Fitting a nanobody to an AP2/ERF domain-containing protein

How does a binder grip a surface where greasy and charged groups lie side by side? This site, on an AP2/ERF domain-containing protein from Bacteroidota, mixes aromatic rings and a methionine with acids and an arginine. Covering the rings sheds water, but any charge buried along with them needs a partner.

Target sequence: MQEIWKNTEYQNIMISNFGDCYNTKTDRYIGHENMINCYKEISVKLNGKQHQVYPHRLVATAFIDNPNNKPFVDHIDGNGLNNNVSNLRWATKQENDRNRKLSKHNKLGIKGVSHRKSGKYRARIKVNGVEIYLGTYELLEDAIKARQKASQELFKEFQHTCDQRD

Starting nanobody: QVQLVESGGGLVQAGGSLRLSCAASGLTVSRNTMGWFRQAPGKEREFVAAIRPPGITDYADSVKGRFTISRDNSKNTQYLQMNSLKPEDTAVYYCAAKNALYDDEDEPYLYWGQGTQVTVSS

This is the structural model for those sequences.
Amino acid sequence: MQEIWKNTEYQNIMISNFGDCYNTKTDRYIGHENMINCYKEISVKLNGKQHQVYPHRLVATAFIDNPNNKPFVDHIDGNGLNNNVSNLRWATKQENDRNRKLSKHNKLGIKGVSHRKSGKYRARIKVNGVEIYLGTYELLEDAIKARQKASQELFKEFQHTCDQRD
Amino acid sequence: QVQLVESGGGLVQAGGSLRLSCAASGLTVSRNTMGWFRQAPGKEREFVAAIRPPGITDYADSVKGRFTISRDNSKNTQYLQMNSLKPEDTAVYYCAAKNALYDDEDEPYLYWGQGTQVTVSS
């Protein structure tokens, strides 16, 4: 897929179909991960006030038709940091709520767990960009429990926001 | 390690055309601000043109309407098409790049090629 850039409604801010935001005044990429809501976001100044704006909504507004005027933008894979246009869709509140429930289950059940060639399951968790090995287990359920326990212990203040919402 | 390699320089008659190329390795041309600078003997290096990640282009006043910067992302290469060349365009031309992930907006171009000579005869 070829990268395409469009202007946004925000002065000096462009958005790509890959989900990248660019400030043409400062000549740099902008945006950061918000671990509380588990989305990528940018801050913009409007009429002297700071507002938070979400790249997933900018991508959908620029690249995806919304003929039914749906209010929400879903991440199809459940990863709120993956703002590629192919991973986004306009959604009603009900559709968005269902998608978030499905994504949360998939993340908690499968995320950070892989099936090894030996028939065993490997559990791992990523902390501050570093992967931590949690163990290799005979049963899938045990690998999932280990991942869940580690998530709760390592990210206690943040874990219920990201893992529970996703 | 970043490398920028210019090519396409040479001798050309006034009014002629020349196309410079800059092949990049160690950085992605489409994700960084890419530029061209030139330096004539006894003069300071001067800005010529730039292309930014969204595709926005900038030109020095002395080359507007005559020079066109472009890029081919599949070849990881930027180009400078120089038309209606004048003797005062004679200089060594340098390919340059910023690090677009650098968050200090005052940072200068960090990476430079060796340069390619362009000579415009009257």

Every structure and outcome here comes from a model's prediction, and none from an experiment. Numbering runs sequentially along each chain, without an antibody scheme. Each variant is built on and compared with the parent sequence, the best design up to that point.

Q: Binder Pro54 sits in CDR2. Which way does Pro54Gly move predicted binding?

A: Sharply downward. Proline rests against target Trp5, Met14 and Tyr22, while the glycine variant has no reliable placement. Losing the ring probably costs both hydrophobic contact and loop stiffness.

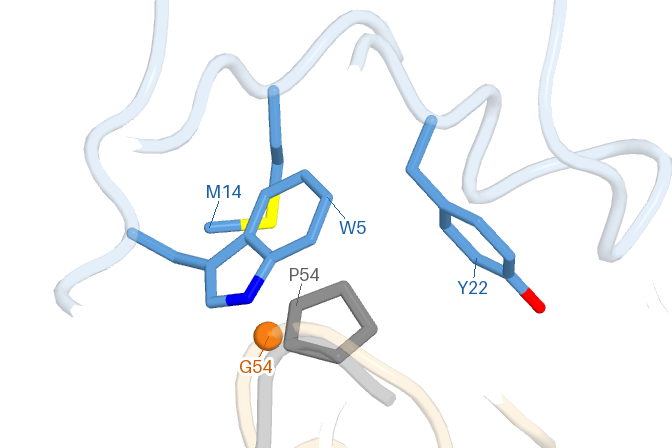
Pro54Gly beside target Trp5, Met14 and Tyr22, with the old side chain gray, the new one orange and target residues blue. Only one of the repeated predictions is pictured each time, with dashes for its possible hydrogen bonds; the discussion ignores those that don't recur across predictions.

Q: What change in binding is predicted for Ser30Thr in CDR1 with Ile56Leu in CDR2?

A: None. Binder residue 30 only grazes target Glu3 and Tyr29, before and after. In a shifted pose, Leu56 keeps isoleucine's contact with target Thr24 and adds Met14, without evident benefit.

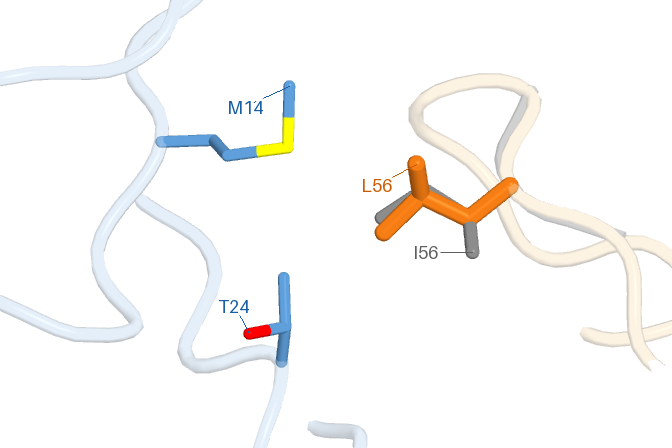
Ile56Leu with target Met14 and Thr24, the old binder laid onto the new pose.

Q: Is Tyr102Phe, in CDR3, a predicted upgrade over the parent sequence?

A: No, it's a downgrade. Binder Tyr102 has no consistent contact with the target, yet removing its hydroxyl leaves the pose uncertain. The contacts do not explain this.

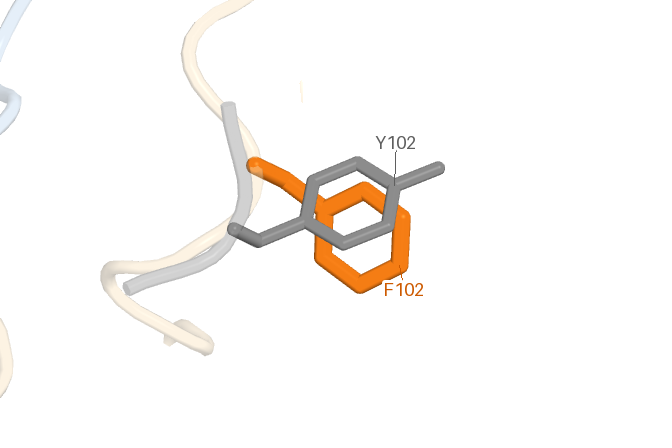
Tyr102Phe, with no target residue close enough to draw.

Q: Would I regret ordering Ala100Asp with Tyr102Phe, both in CDR3?

A: Probably; predicted binding gets worse. Binder Ala100 lies against target Tyr29, and the variant finds no dependable pose. A carboxylate may suit that ring poorly, but Tyr102Phe is already harmful alone, so aspartate cannot be singled out.

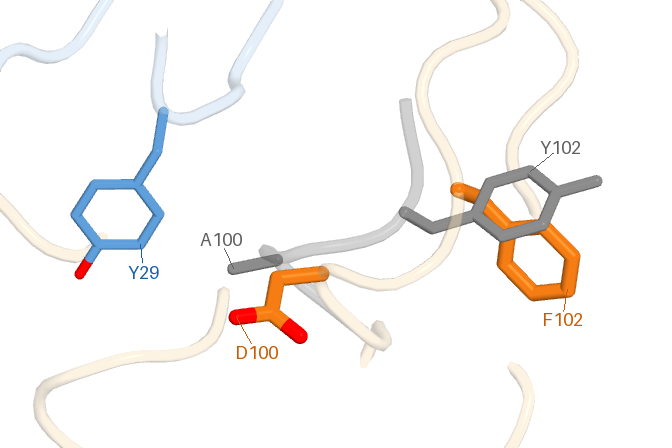
Ala100Asp and Tyr102Phe with target Tyr29, the variant laid onto the earlier pose.

Q: In which direction does Pro54Ile take modelled binding?

A: Steeply downward. Isoleucine is hydrophobic enough for target Trp5, Met14 and Tyr22, yet no convincing complex forms. Taken with the glycine result, this suggests that proline's compact shape or backbone constraint matters.

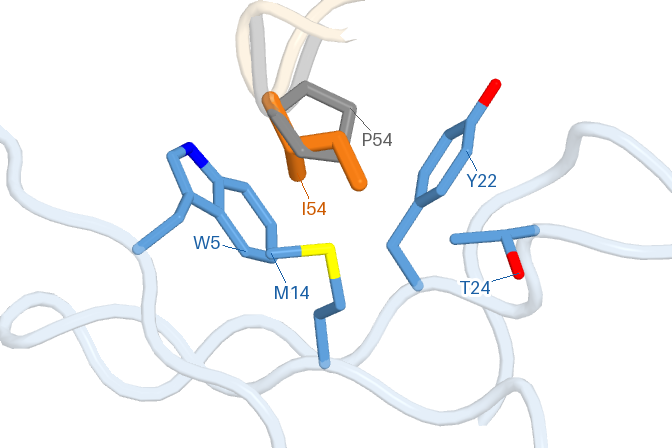
Pro54Ile with target Trp5, Met14, Tyr22 and Thr24, the variant laid onto the earlier pose.

Q: What verdict describes the predicted binding change from Asp104Trp, in CDR3?

A: None. Binder Asp104 has no lasting contact, whereas Trp104 makes a backbone hydrogen bond to target Arg28. The pose moves, and binder Tyr102 now hydrogen-bonds to target Asp20 and leans on Tyr29 and Ile30. Extra contacts need not bring a gain, and the parent sequence stays.

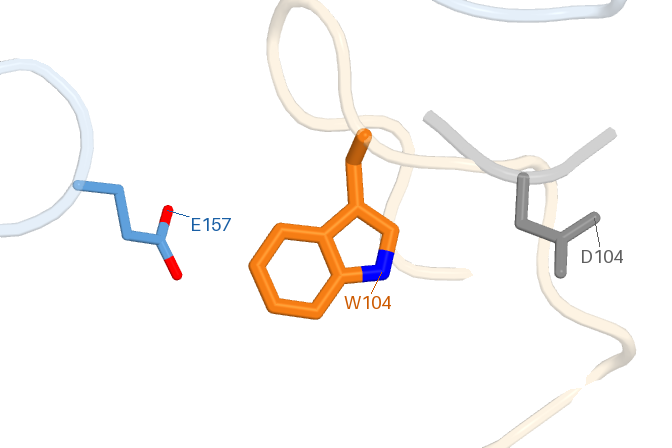
Asp104Trp with target Glu157, the old binder laid onto the new pose.

Q: Is Pro53Gly, in CDR2, an upgrade for predicted binding?

A: No, it's a downgrade. Binder Pro53 nestles against target Tyr22 and Tyr29, and with glycine the model cannot settle on a pose. Proline pairs well with aromatic faces, while glycine offers them little and probably loosens the loop.

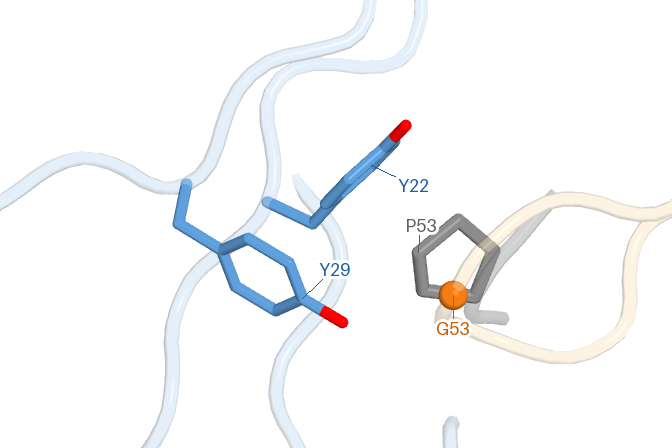
Pro53Gly with target Tyr22 and Tyr29.

Q: Is Ile56Thr with Ala100Phe an order I'd regret?

A: Probably; binding is expected to weaken. The original binder residues touch target Thr24 and Tyr29 respectively, and the variant's placement is unclear. Threonine may offer too little nonpolar surface, or phenylalanine may crowd the tyrosine.

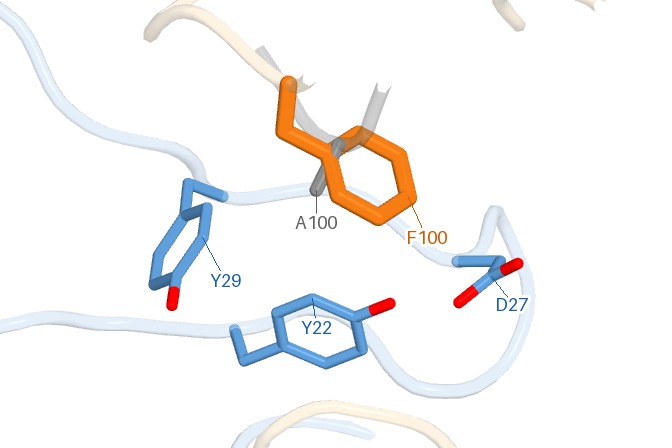
Ala100Phe with target Tyr22, Asp27 and Tyr29.

Q: Where does predicted binding go with Arg52Gln and Pro53Arg, both in CDR2?

A: Far downward. Binder Arg52 hydrogen-bonds to the backbone of target Thr24 and lies along Asp27, while Pro53 meets Tyr22 and Tyr29. No trustworthy pose remains. Losing the proline could explain some of this, though the two mutations are not separated.

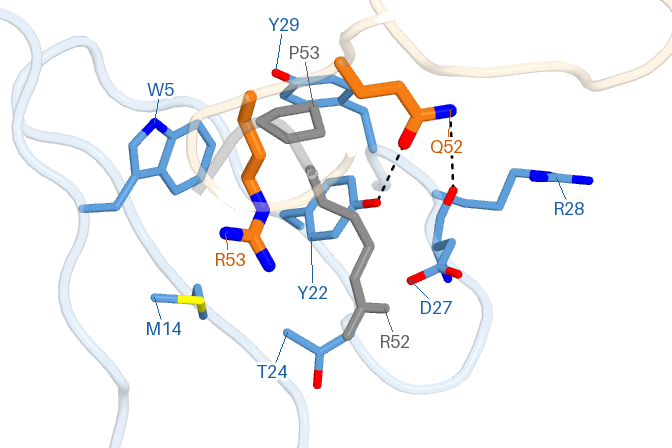
Pro53Arg and Arg52Gln with target Trp5, Met14, Tyr22, Thr24, Asp27, Arg28 and Tyr29.

Q: What is the computed effect on binding of Thr33Ser in CDR1 with Arg52Tyr?

A: Decline, and a large one. Binder Thr33 hydrogen-bonds to target Asp27, which Arg52 also touches, and the variant has no well-defined pose. Serine keeps a hydroxyl, so tyrosine's rigid bulk is a plausible but unproven cause.

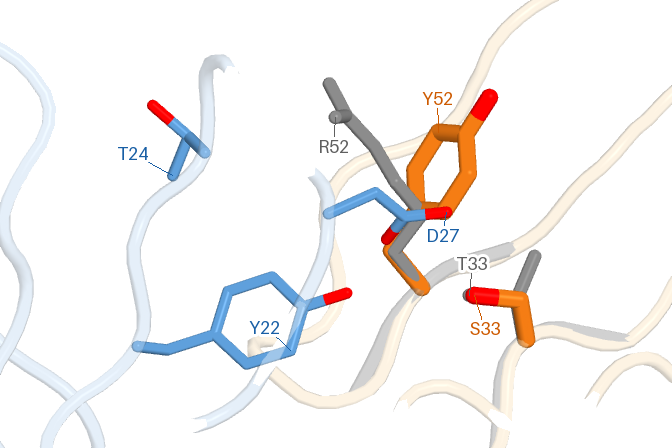
Arg52Tyr and Thr33Ser with target Tyr22, Thr24 and Asp27, the variant laid onto the earlier pose.

Q: Does Arg52Ser with Pro53Met count as a predicted upgrade?

A: No, it's a major downgrade. The parent's contacts with target Thr24, Asp27, Tyr22 and Tyr29 give way to an unresolved pose. Flexible methionine may be a poor stand-in for proline, but serine's share is unknown.

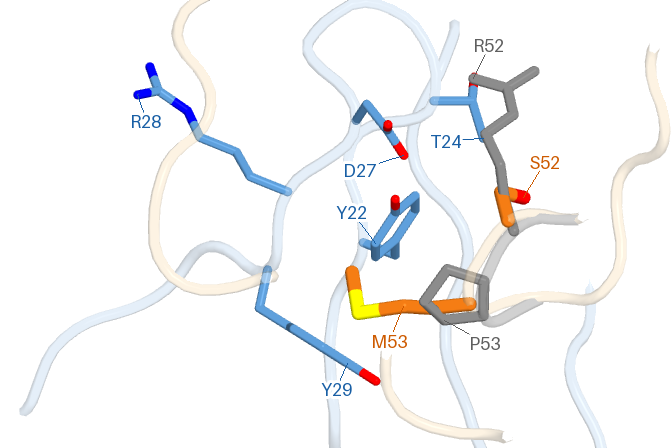
Pro53Met and Arg52Ser with target Tyr22, Thr24, Asp27, Arg28 and Tyr29, the variant laid onto the earlier pose.

Q: Would I be sorry to order Arg31Tyr, in CDR1, with Ile56Met?

A: Probably; modelled binding gets much worse. Binder Arg31 forms salt bridges with target Glu3 and Asp20 and a backbone hydrogen bond to Tyr29, while Ile56 touches Thr24. The variant cannot be placed with confidence. Losing the charge is the likelier cause, although Met56 may contribute.

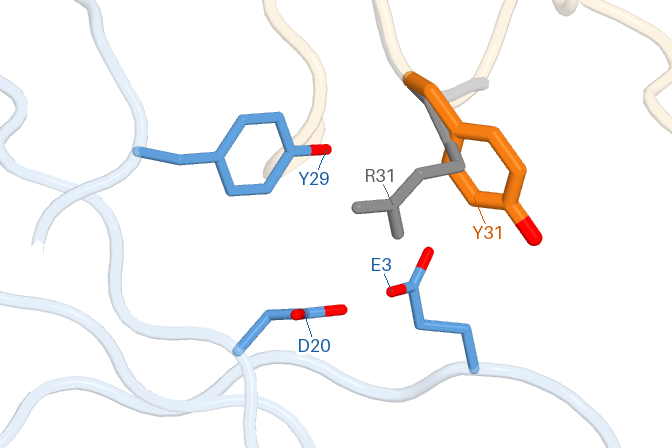
Arg31Tyr with target Glu3, Asp20 and Tyr29, the variant laid onto the earlier pose.

Q: Which way does Tyr102Leu shift expected binding?

A: Downward. As with phenylalanine, the pose becomes doubtful, although binder Tyr102 has no regular partner in the parent. Both replacements lack the hydroxyl, which may help shape CDR3 or make fleeting contacts.

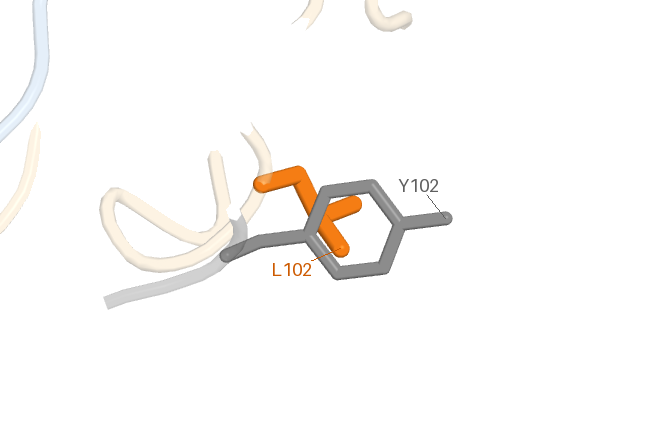
Tyr102Leu, with no target residue near enough to show.

Q: What verdict fits the predicted binding effect of Pro53Trp with Lys98His, in CDR3?

A: Decline, by a wide margin. Binder Pro53 contacts target Tyr22 and Tyr29, and Lys98 forms a salt bridge with Asp27. No credible pose survives. Tryptophan may be too large, and mostly neutral histidine is a weak partner for an acid.

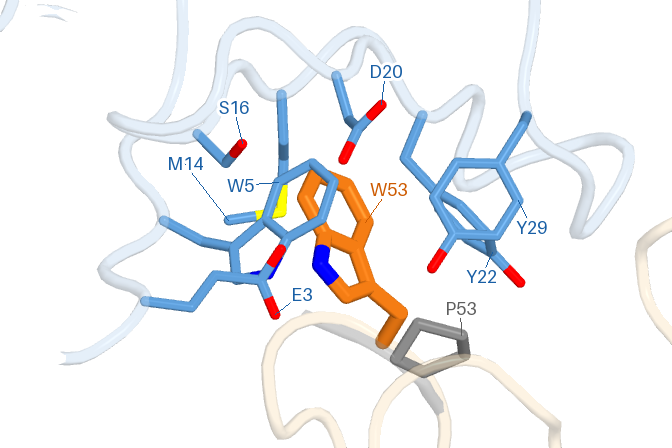
Pro53Trp with target Glu3, Trp5, Met14, Ser16, Asp20, Tyr22 and Tyr29, the variant laid onto the earlier pose.

Q: Is Arg52Asn a predicted upgrade over the parent sequence?

A: Yes, it's an upgrade. Binder residue 52 trades its contacts with target Thr24 and Asp27 for packing against Tyr22. The pose adjusts, and binder Thr33 gains a hydrogen bond to Tyr22. A short amide may let the loops seat better. The earlier replacements at 52 all came with a second mutation, so they never showed that arginine was needed. This variant becomes the parent sequence.

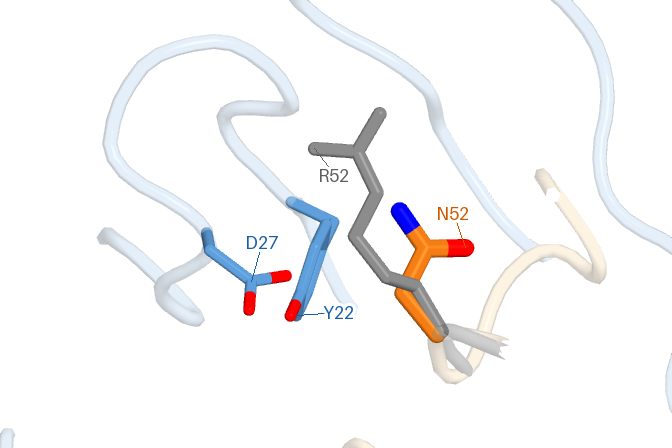
Arg52Asn with target Tyr22 and Asp27, the old binder laid onto the new pose.

Q: Would I regret ordering Thr33Ile with Lys98Arg?

A: Not really; predicted binding is about unchanged. Binder Ile33 still presses on target Asp27 but loses threonine's hydrogen bonds to it and Tyr22, while Arg98 preserves the salt bridge to Asp27. As the pose shifts, binder Asn52 hydrogen-bonds to Asp27, and Ala100 pairs backbones with target Tyr29. Binder Arg31 loses its backbone bond to Tyr29, and binder Asp103 loses a salt bridge that the parent makes with target Arg28. These exchanges seem to cancel, and neither mutation is kept.

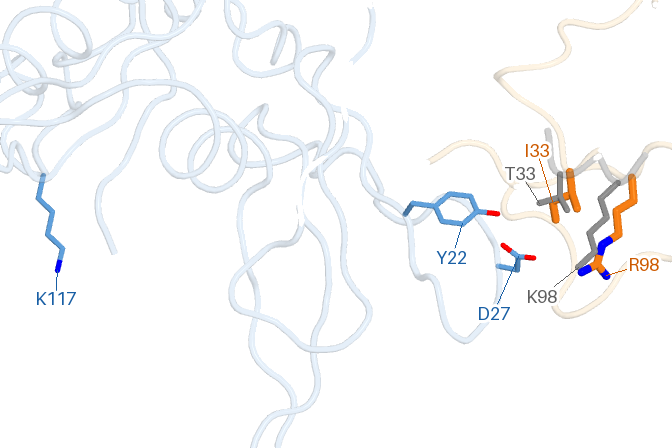
Thr33Ile and Lys98Arg with target Tyr22, Asp27 and Lys117.

Q: In which direction does Thr33Ile with Tyr109Lys, in CDR3, move predicted binding?

A: Upward. Binder Ile33 again gives up two hydrogen bonds while staying against target Asp27, and residue 109 has no stable contact in either form. In the new pose, binder Asn52 hydrogen-bonds to Asp27, Leu101 pairs backbones with target Tyr29, and Tyr102 settles on that ring. Three binder-to-target salt bridges disappear: Arg31 to Glu3, Lys98 to Asp27, and Asp103 to Arg28. Closer CDR3 packing may outweigh them, but neither mutation is tested alone, so both are carried forward without individual credit.

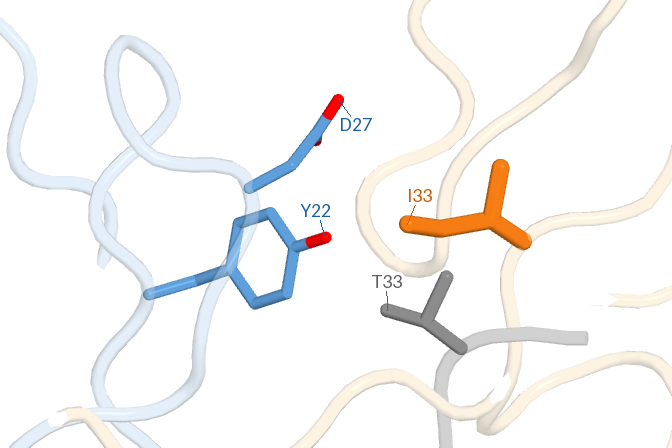
Thr33Ile with target Tyr22 and Asp27.

The best design overall carries Thr33Ile, Arg52Asn and Tyr109Lys. It is predicted to bind far better than the starting nanobody, with moderate confidence in its interface.

Final nanobody: QVQLVESGGGLVQAGGSLRLSCAASGLTVSRNIMGWFRQAPGKEREFVAAINPPGITDYADSVKGRFTISRDNSKNTQYLQMNSLKPEDTAVYYCAAKNALYDDEDEPKLYWGQGTQVTVSS

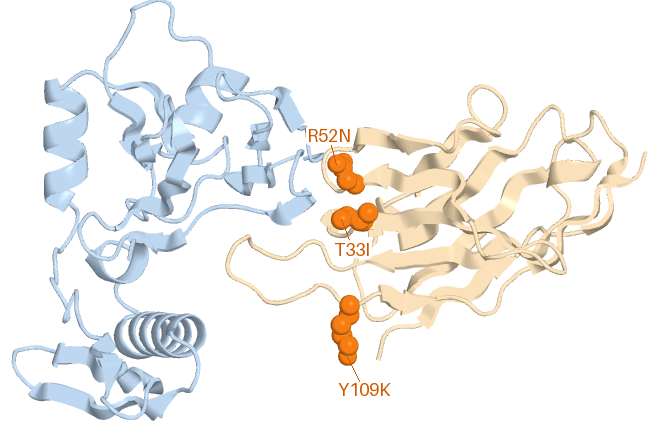
The whole final complex, with the target pale blue, the binder pale orange and side chains that differ from the start as orange spheres.

What does this target want? The predictions favor compact, rigid rings on its hydrophobic patch, with binder Pro53 against target Tyr22 and Tyr29, and Pro54 against Trp5, Met14 and Tyr22. Around them, they favor a positive binder Arg31 facing target Asp20, a short polar Asn52 bonding to Asp27, and an aliphatic residue at 56 beside Thr24. Binder position 33 accommodates threonine or isoleucine against Asp27.

In CDR3, the favored arrangement puts a small Ala100 against target Tyr29, pairs the backbones of binder Leu101 and Asp103 with that same residue, and lays binder Tyr102 on target Tyr29 and Ile30. The predictions argue against replacing either proline or swapping Tyr102 for a purely nonpolar residue. On evidence from paired mutations only, they also discourage removing the charge at 31 or enlarging 100. Keeping every salt bridge appears to matter less than keeping the loops fitted to the target's rings.